The starting design is a helical minibinder of 73 residues that lays its second and third helices against its target, an ArsR family transcriptional regulator from Geobacteraceae. All structures and binding effects described here are computed, not measured.

Target sequence: MDSHKSIAHLLKILGHPIRLKILLSMVNESKSVKNISEYLGLKQTTVSKHVALLKMNGIIEGKRNSSAMHYAIINSQAKKLINSLVCNTTQTNNVI

Starting design: KKKKKKKKKKKKLLKAIRSRAEALGMIYVADVIIDMIMEALDDDVDEEDIEELMDGLATFMSAVREIIEEEEQ

The predicted pose of the binder on its target:
């Protein structure tokens, strides 16, 4: 995934406000579509569409937890990018 | 001469990454992206690779800017 796909492609996939918010919401723990939808205030159909795209491109992967699919970021480069957005504020005690 | 031209284009890309991140106050993000590019690309970076990276960067930072602007409303 990483060396085969270009960094440019990764940046384009992550380069959508909704997809970026979805990834930010799950950076510290896996989440179901329902959890993400409630967290972001978005329709489940909207979240499901973008989750499917992220899964198709190998960014996230789903595992059954209890009665629902929970998704987590599995792409190492995507993890680094999303964490950098969160960690950008650690030196200043800000939260994103 | 060809190697020097490719090196100049690579430097231009790295400068663009830092400039865009600095405009958004996101220096750490720039460093991470630069490190990822340096790990992924060989010495033989061609013009098409650079253009794709700049386009991807613009798309990514535009999304980040949109999120930041939403929070400021």
């Amino acid at each position: 995934m990483d060396s085969h796909k270009s960094i440019a492609h990764l940046l384009k996939i992550l380069g959508h406000p909704i997809r970026l918010k979805i990834l930010l919401s799950m950076v510290n723990e896996s989440k179901s579509v329902k959890n993400i939808s409630e967290y972001l205030g978005l329709k489940q159909t909207t979240v499901s569409k973008h989750v499917a795209l992220l899964k198709m491109n190998g960014i996230i992967e789903g595992k059954r937890n209890s009665s629902a699919m929970h998704y987590a970021i599995i792409n190492s480069q995507a993890k680094k990018l999303i964490n950098s957005l969160v960690c950008n504020t650690t030196q200043t005690n800000n939260v994103i | 001469k060809k190697k020097k031209k490719k090196k100049k284009k690579k430097k231009k890309l790295l400068k663009a990454i830092r400039s865009r991140a600095e405009a958004l106050g996101m220096i750490y993000v720039a460093d991470v992206i630069i490190d990822m590019i340096m790990e992924a690309l060989d010495d033989d970076v061609d013009e098409e690779d650079i253009e794709e990276l700049m386009d991807g960067l613009a798309t990514f930072m535009s999304a980040v800017r949109e999120i930041i602007e939403e929070e400021e409303q």

In the binder's second helix, Val29, Val32, Ile33 and Met36 cover a patch around target Leu81 and Leu85. In its third, Leu53, Phe60 and Ile67 follow a nonpolar stretch from target Ile7 to Leu20, while Asp55 and Glu70 form salt bridges with target Lys12 and Lys21. Each trial alters the incumbent, the best design so far. Residues not marked as the target's belong to the binder.

Problem: Gly25 makes a backbone hydrogen bond to target Asn88, Val32 meets target Lys80, Leu81 and Ser84, and Val64 touches target Leu85. What do G25D, V32Y and V64F do?

Solution: Predicted binding is weaker. Phe64 adds target Leu20, but Tyr32 keeps only target Ser84, and positions 25 and 28 lose their hydrogen bonds. Those losses may outweigh the new packing.

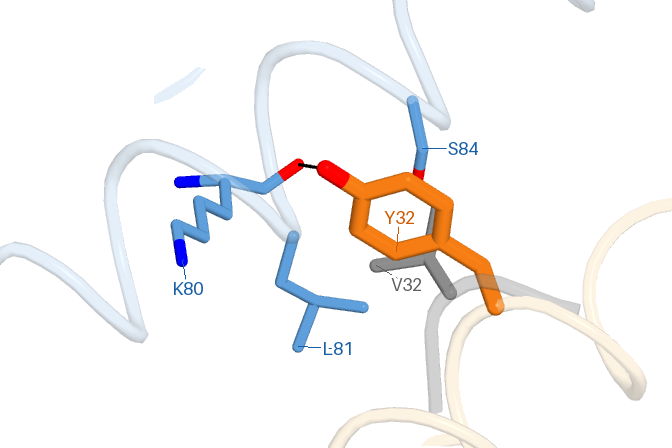
V32Y beside target Lys80, Leu81 and Ser84, with the old side chain gray, the new one orange and target residues blue. Throughout, dashed lines are the polar contacts of just the one model drawn; the text follows the consensus of the predictions, so the two can differ.

Problem: Met26 touches target Leu85 and Asn88, Met36 target Gln77 and Leu81, and Ala63 target Gly15 through Pro17. How do M26V, M36I and A63G fare?

Solution: They are predicted to be tolerated, and the incumbent stays. Ile36 gains target Ile7, perhaps offsetting Val26's loss of target Leu85 and the fainter contacts of Gly63.

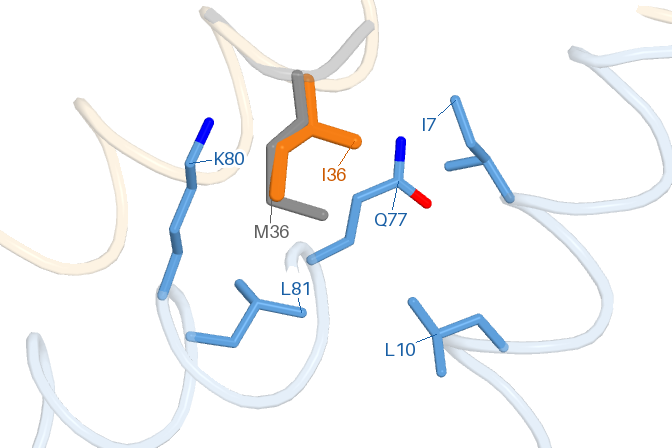
M36I near target Ile7, Gln77 and Leu81.

Problem: Val29 lies against target Ser84 and Leu85, Val32 covers the neighboring patch, and Glu39 has no steady partner. What follows from V29S, V32A and E39I?

Solution: The variant ranks worse. Ser29 hydrogen-bonds to target Ser84, Ala32 retains only target Lys80, and Ile39 grazes target Gln77. One polar bond probably cannot replace the nonpolar cover on two target leucines.

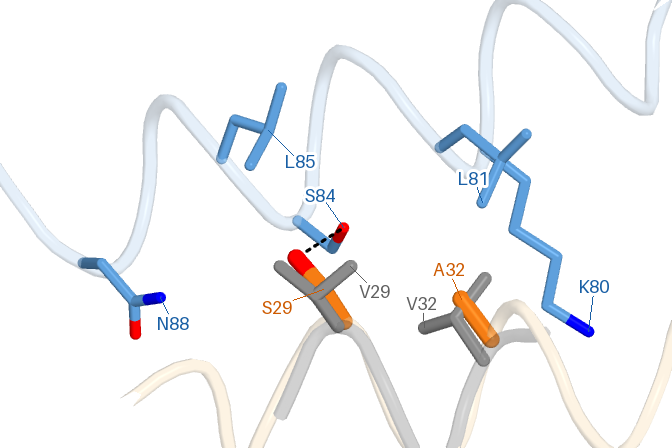
V29S and V32A facing target Lys80, Leu81, Ser84 and Leu85.

Problem: Met54 makes no lasting contact, while Thr59 and Ala63 both meet target Gly15. What happens with M54T, T59I and A63G?

Solution: Predicted binding is about the same, so nothing is kept. Ile59 reaches target Lys12, but Asp55 loses its salt bridge there, possibly an even trade.

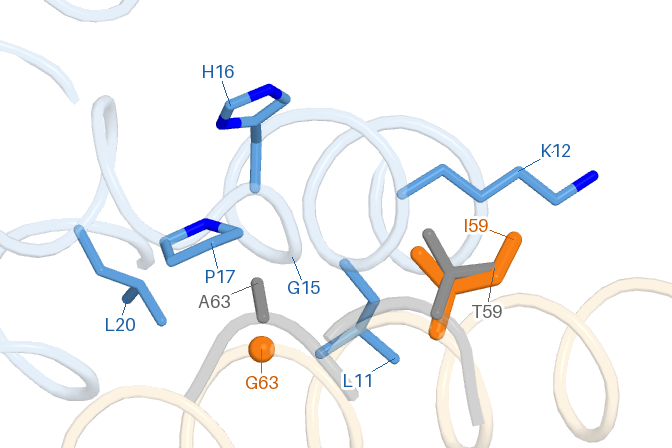
A63G and T59I beside target Lys12, Gly15 and Pro17.

Problem: Val32 and Met36 share target Leu81, and Ile67 rests on target Pro17, Leu20 and Lys21. How do V32L, M36G and I67M compare?

Solution: The set is predicted to be damaging. Leu32 holds only target Leu81, Gly36 merely brushes target Ile7, and Met67 exchanges target Pro17 for Leu24. Removing the side chain at 36 plausibly leaves a gap.

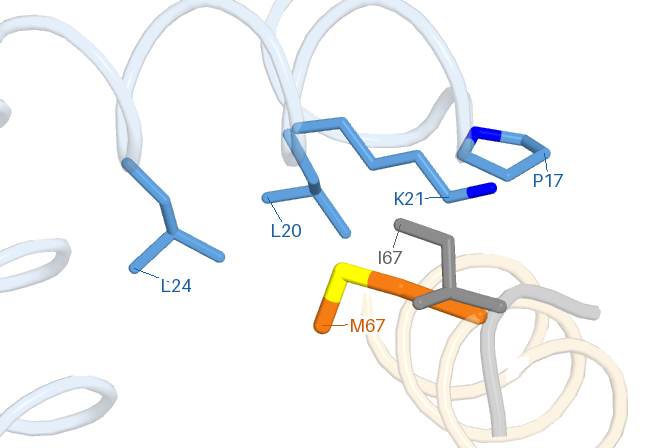
I67M among target Pro17, Leu20, Lys21 and Leu24.

Problem: Loop residue Met26 leans on target Leu85 and Asn88, and Ile37 skims target Ile7. What is the effect of M26Y and I37R?

Solution: Predicted binding is far weaker. The binder cannot be placed reliably, so contacts offer no explanation. A charged arginine near nonpolar surface is one suspect, the bulky tyrosine another.

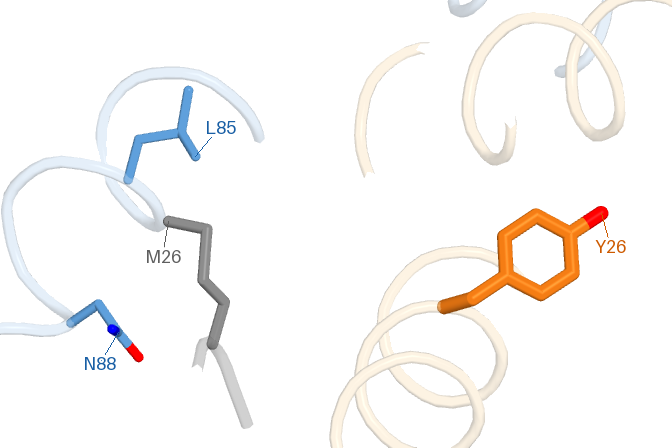
M26Y, laid onto the incumbent's pose, beside target Leu85 and Asn88.

Problem: Met26 and Tyr28 share target Asn88, Tyr28 also meets target Ser84 and Cys87, and Glu70 pairs with target Lys21. What about M26E, Y28F and E70K?

Solution: Together they are predicted to destabilize the complex. Glu26 hardly reaches the target, Phe28 keeps only its packing with target Asn88, and Lys70 sits near target Lys21, which probably repels it.

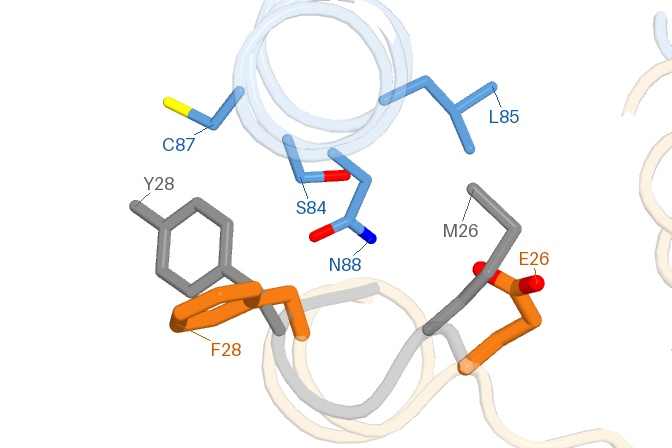
Y28F and M26E near target Ser84, Leu85, Cys87 and Asn88.

Problem: Val64 touches target Leu85, and Glu71 has no regular partner. Where do V64A and E71Q leave the design?

Solution: It ranks level with the incumbent, which remains. Ala64 still reaches target Leu85 and Gln71 finds target Thr89, suggesting that a small side chain can suffice at 64.

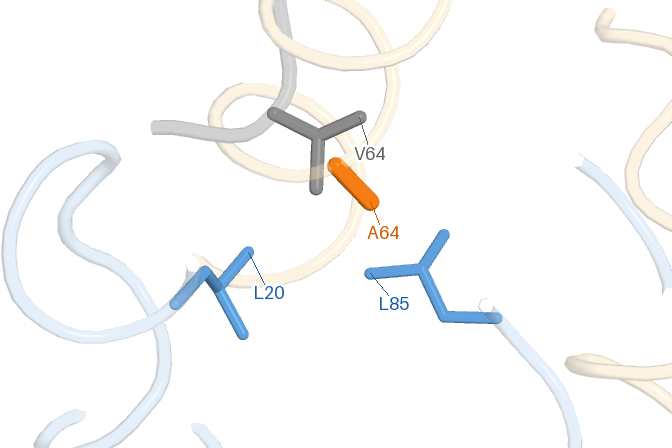
V64A with target Leu20 and Leu85.

Problem: Met26 contacts target Leu85 and Asn88, and Val32 target Lys80, Leu81 and Ser84. What comes of M26Q and V32I?

Solution: The pair is predicted to be tolerated but is not adopted. Gln26 hydrogen-bonds to target Asn88. Ile32 keeps target Lys80 and Leu81, perhaps because it branches near the backbone as valine does.

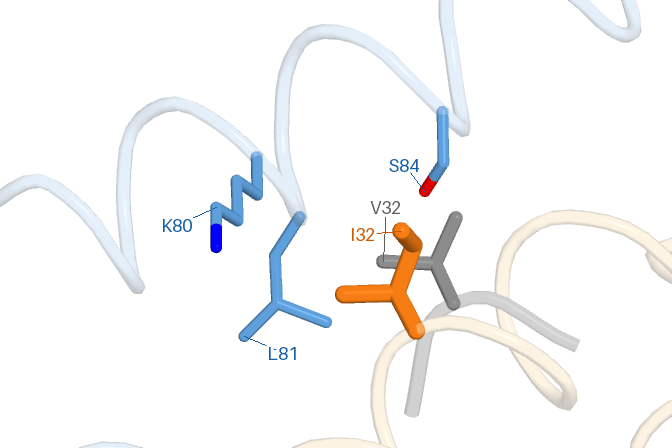
V32I against target Lys80, Leu81 and Ser84.

Problem: Tyr28 meets target Ser84, Cys87 and Asn88, Leu53 meets target Ile7 and Ala8, and Gly56 grazes target Ala8, Leu11 and Lys12. How do Y28T, L53M and G56K fare?

Solution: This variant ranks far worse, with no trustworthy pose. Lysine may not fit where glycine lets the helices approach, though any of the substitutions could be responsible.

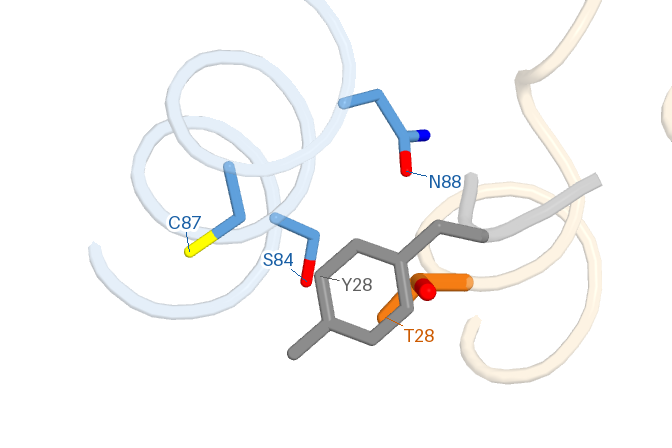
Y28T beside target Ser84, Cys87 and Asn88.

Problem: Met26 sits on target Leu85 and Asn88, while Asp49, in the third helix, has no steady contact. What do M26V and D49E bring?

Solution: They are predicted to be advantageous, and the variant becomes the incumbent. Val26 keeps only target Asn88, while Glu49 packs against target His4 and hydrogen-bonds to it. Glutamate's extra reach is a plausible cause, although it is never tested alone.

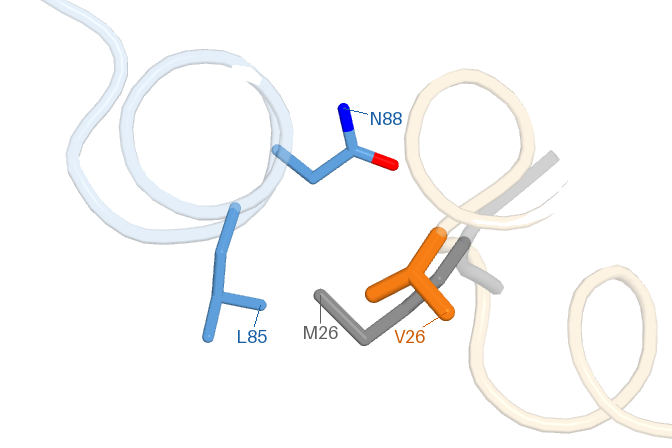
M26V near target Leu85 and Asn88.

Problem: Ile33 touches target Leu81, and Gly56 lies close to target Ala8, Leu11 and Lys12. What happens with I33M and G56A?

Solution: The pair is predicted to be severely damaging, and no dependable pose emerges. As with G56K, crowding at 56 is a possible reason, but the longer Met33 could also disturb the fit.

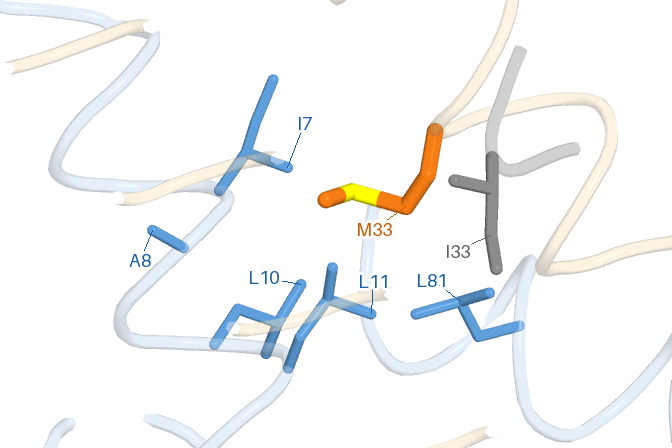
I33M, laid onto the incumbent's pose, near target Ile7, Leu11 and Leu81.

Problem: Val26 and Tyr28 both contact target Asn88, and Ile37 brushes target Ile7. How do V26F, Y28F and I37A compare?

Solution: The design ranks worse. Phe26 adds target Leu85 and Phe28 preserves tyrosine's contacts, but Ala37 loses touch with the target and Leu41 leaves target His4. The cost may lie at that end of the second helix.

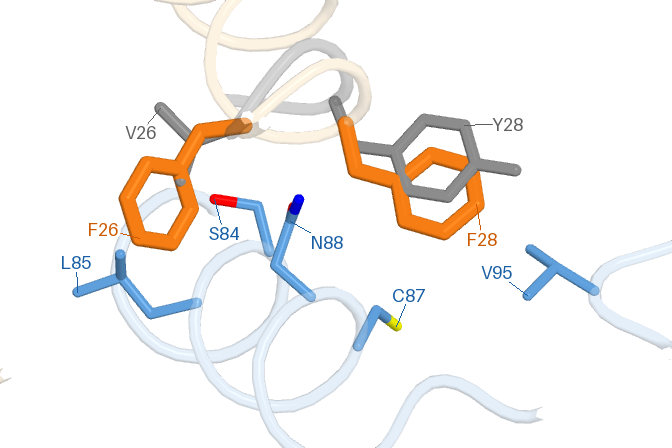
Y28F and V26F beside target Leu85, Cys87 and Asn88.

Problem: Leu53 covers target Ile7 and Ala8, Phe60 covers target Leu11 and Leu14, and Glu70 pairs with target Lys21. What follows from L53V, F60I and E70W?

Solution: Predicted binding is weaker. Ile60 adds target Gly15 and Leu81, yet Val53 makes only glancing contact, and Trp70 lies on target Lys21 without a salt bridge. Looser packing at 53 and the lost charge pair may both matter.

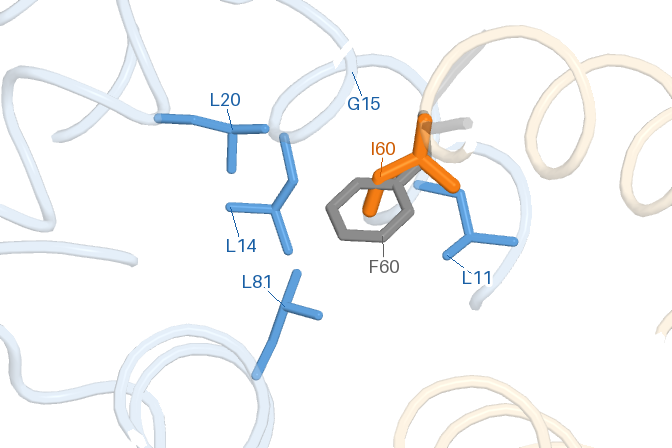
F60I among target Leu11, Leu14, Gly15 and Leu81.

Problem: Leu41 rests on target His4, Leu57 skims target Leu11, and Glu71 grazes target Thr89. What about L41V, L57W and E71S?

Solution: The ranking is essentially unchanged, and the incumbent stays. Val41 holds target His4 and Trp57 settles on target Leu11, a gain perhaps cancelled by lost contacts with target Ser3 and Ala8.

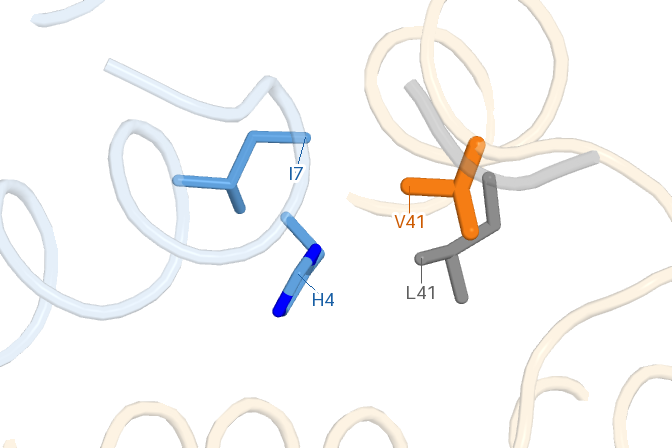
L41V with target His4 and Ile7.

Problem: Met36 now touches target Ile7, Gln77 and Leu81, Leu57 brushes target Leu11, and Ala63 meets target Gly15 through Pro17. What do M36I, L57V and A63G do?

Solution: They are predicted to stabilize the complex and are all carried forward. Ile36 adds target Lys80, which also gains a salt bridge from Glu39, while Val57 and Gly63 touch only lightly. M36I and A63G appeared together in a neutral trial earlier, so the benefit may depend on Val57 or Glu49.

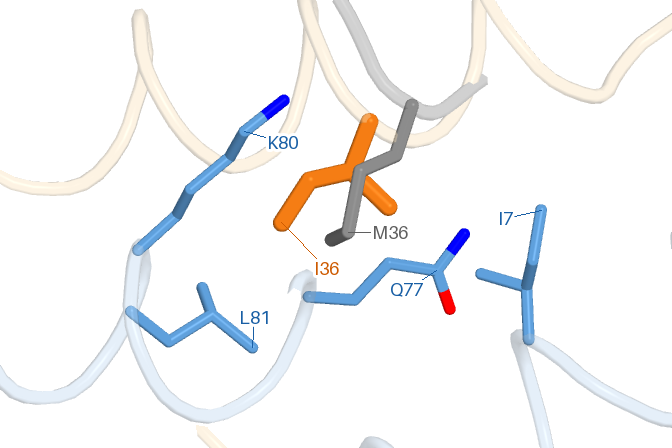
M36I among target Ile7, Gln77, Lys80 and Leu81.

Problem: Ala40 contacts target Ile7, and Leu53 now meets target His4 and Ile7. How do A40S and L53F fare?

Solution: The result ranks worse. Both positions keep their partners, and Ser40 adds a backbone hydrogen bond to target Ser3, so the contacts do not explain the decline.

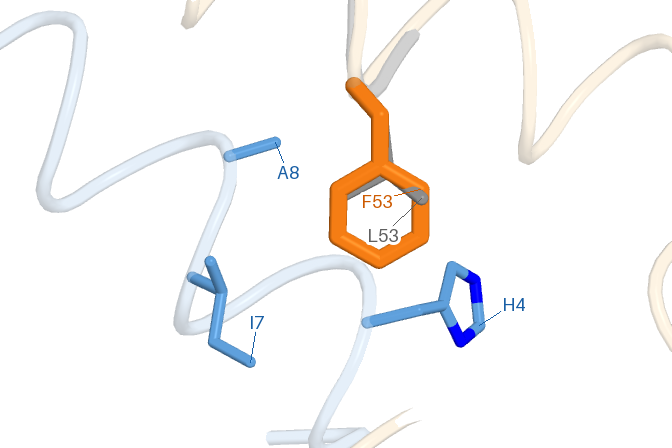
L53F beside target His4, Ile7 and Ala8.

Problem: Val32 meets target Lys80, Leu81 and Ser84, and Ile67 target Pro17, Leu20 and Lys21. What comes of V32T and I67V?

Solution: The substitutions are predicted to be tolerated, without displacing the incumbent. All those contacts persist, probably because both replacements preserve branching at the beta carbon.

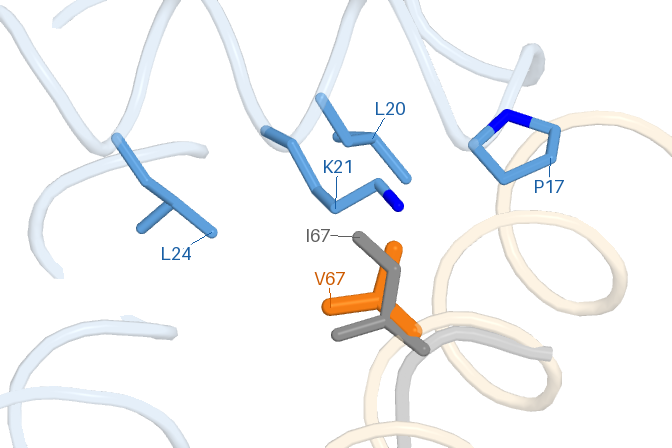
I67V near target Pro17, Leu20 and Lys21.

The best design overall carries M26V, M36I, D49E, L57V and A63G. It ranks far better than the start, and its interface is predicted with confidence.

Final design: KKKKKKKKKKKKLLKAIRSRAEALGVIYVADVIIDIIMEALDDDVDEEEIEELMDGVATFMSGVREIIEEEEQ

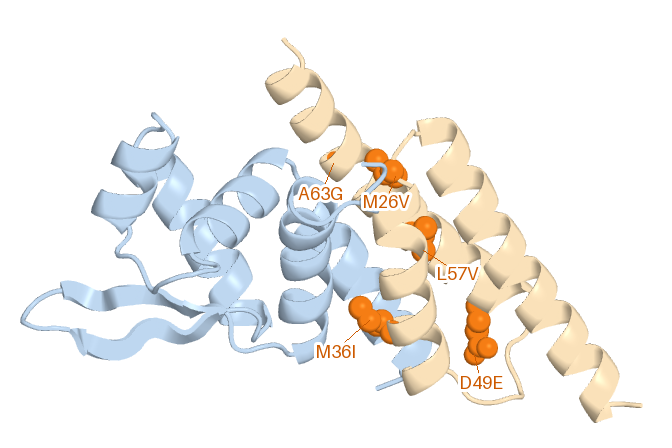
The final complex, with the target pale blue, the binder pale orange and side chains that differ from the start as orange spheres.

The predictions favor a closely fitted nonpolar center. On the second helix, that means Val29 against target Leu85, a beta-branched residue at 32 against target Lys80 and Leu81, and Ile36 spanning target Ile7 and Leu81. On the third, it means Leu53 over target His4 and Ile7, Phe60 over target Leu11 and Leu14, and isoleucine or valine at 67 over target Pro17 and Leu20. Around this center they favor acidic side chains: Glu39, Asp55 and Glu70 for target Lys80, Lys12 and Lys21, and Glu49 for target His4.

Positions 57 and 63 appear more forgiving. The predictions argue against enlarging Gly56, stripping side chains from 29, 32 or 36, replacing Tyr28, Ile37 or Leu53, and giving up the negative charge at 70. Because substitutions always come in groups, each of these preferences remains an inference.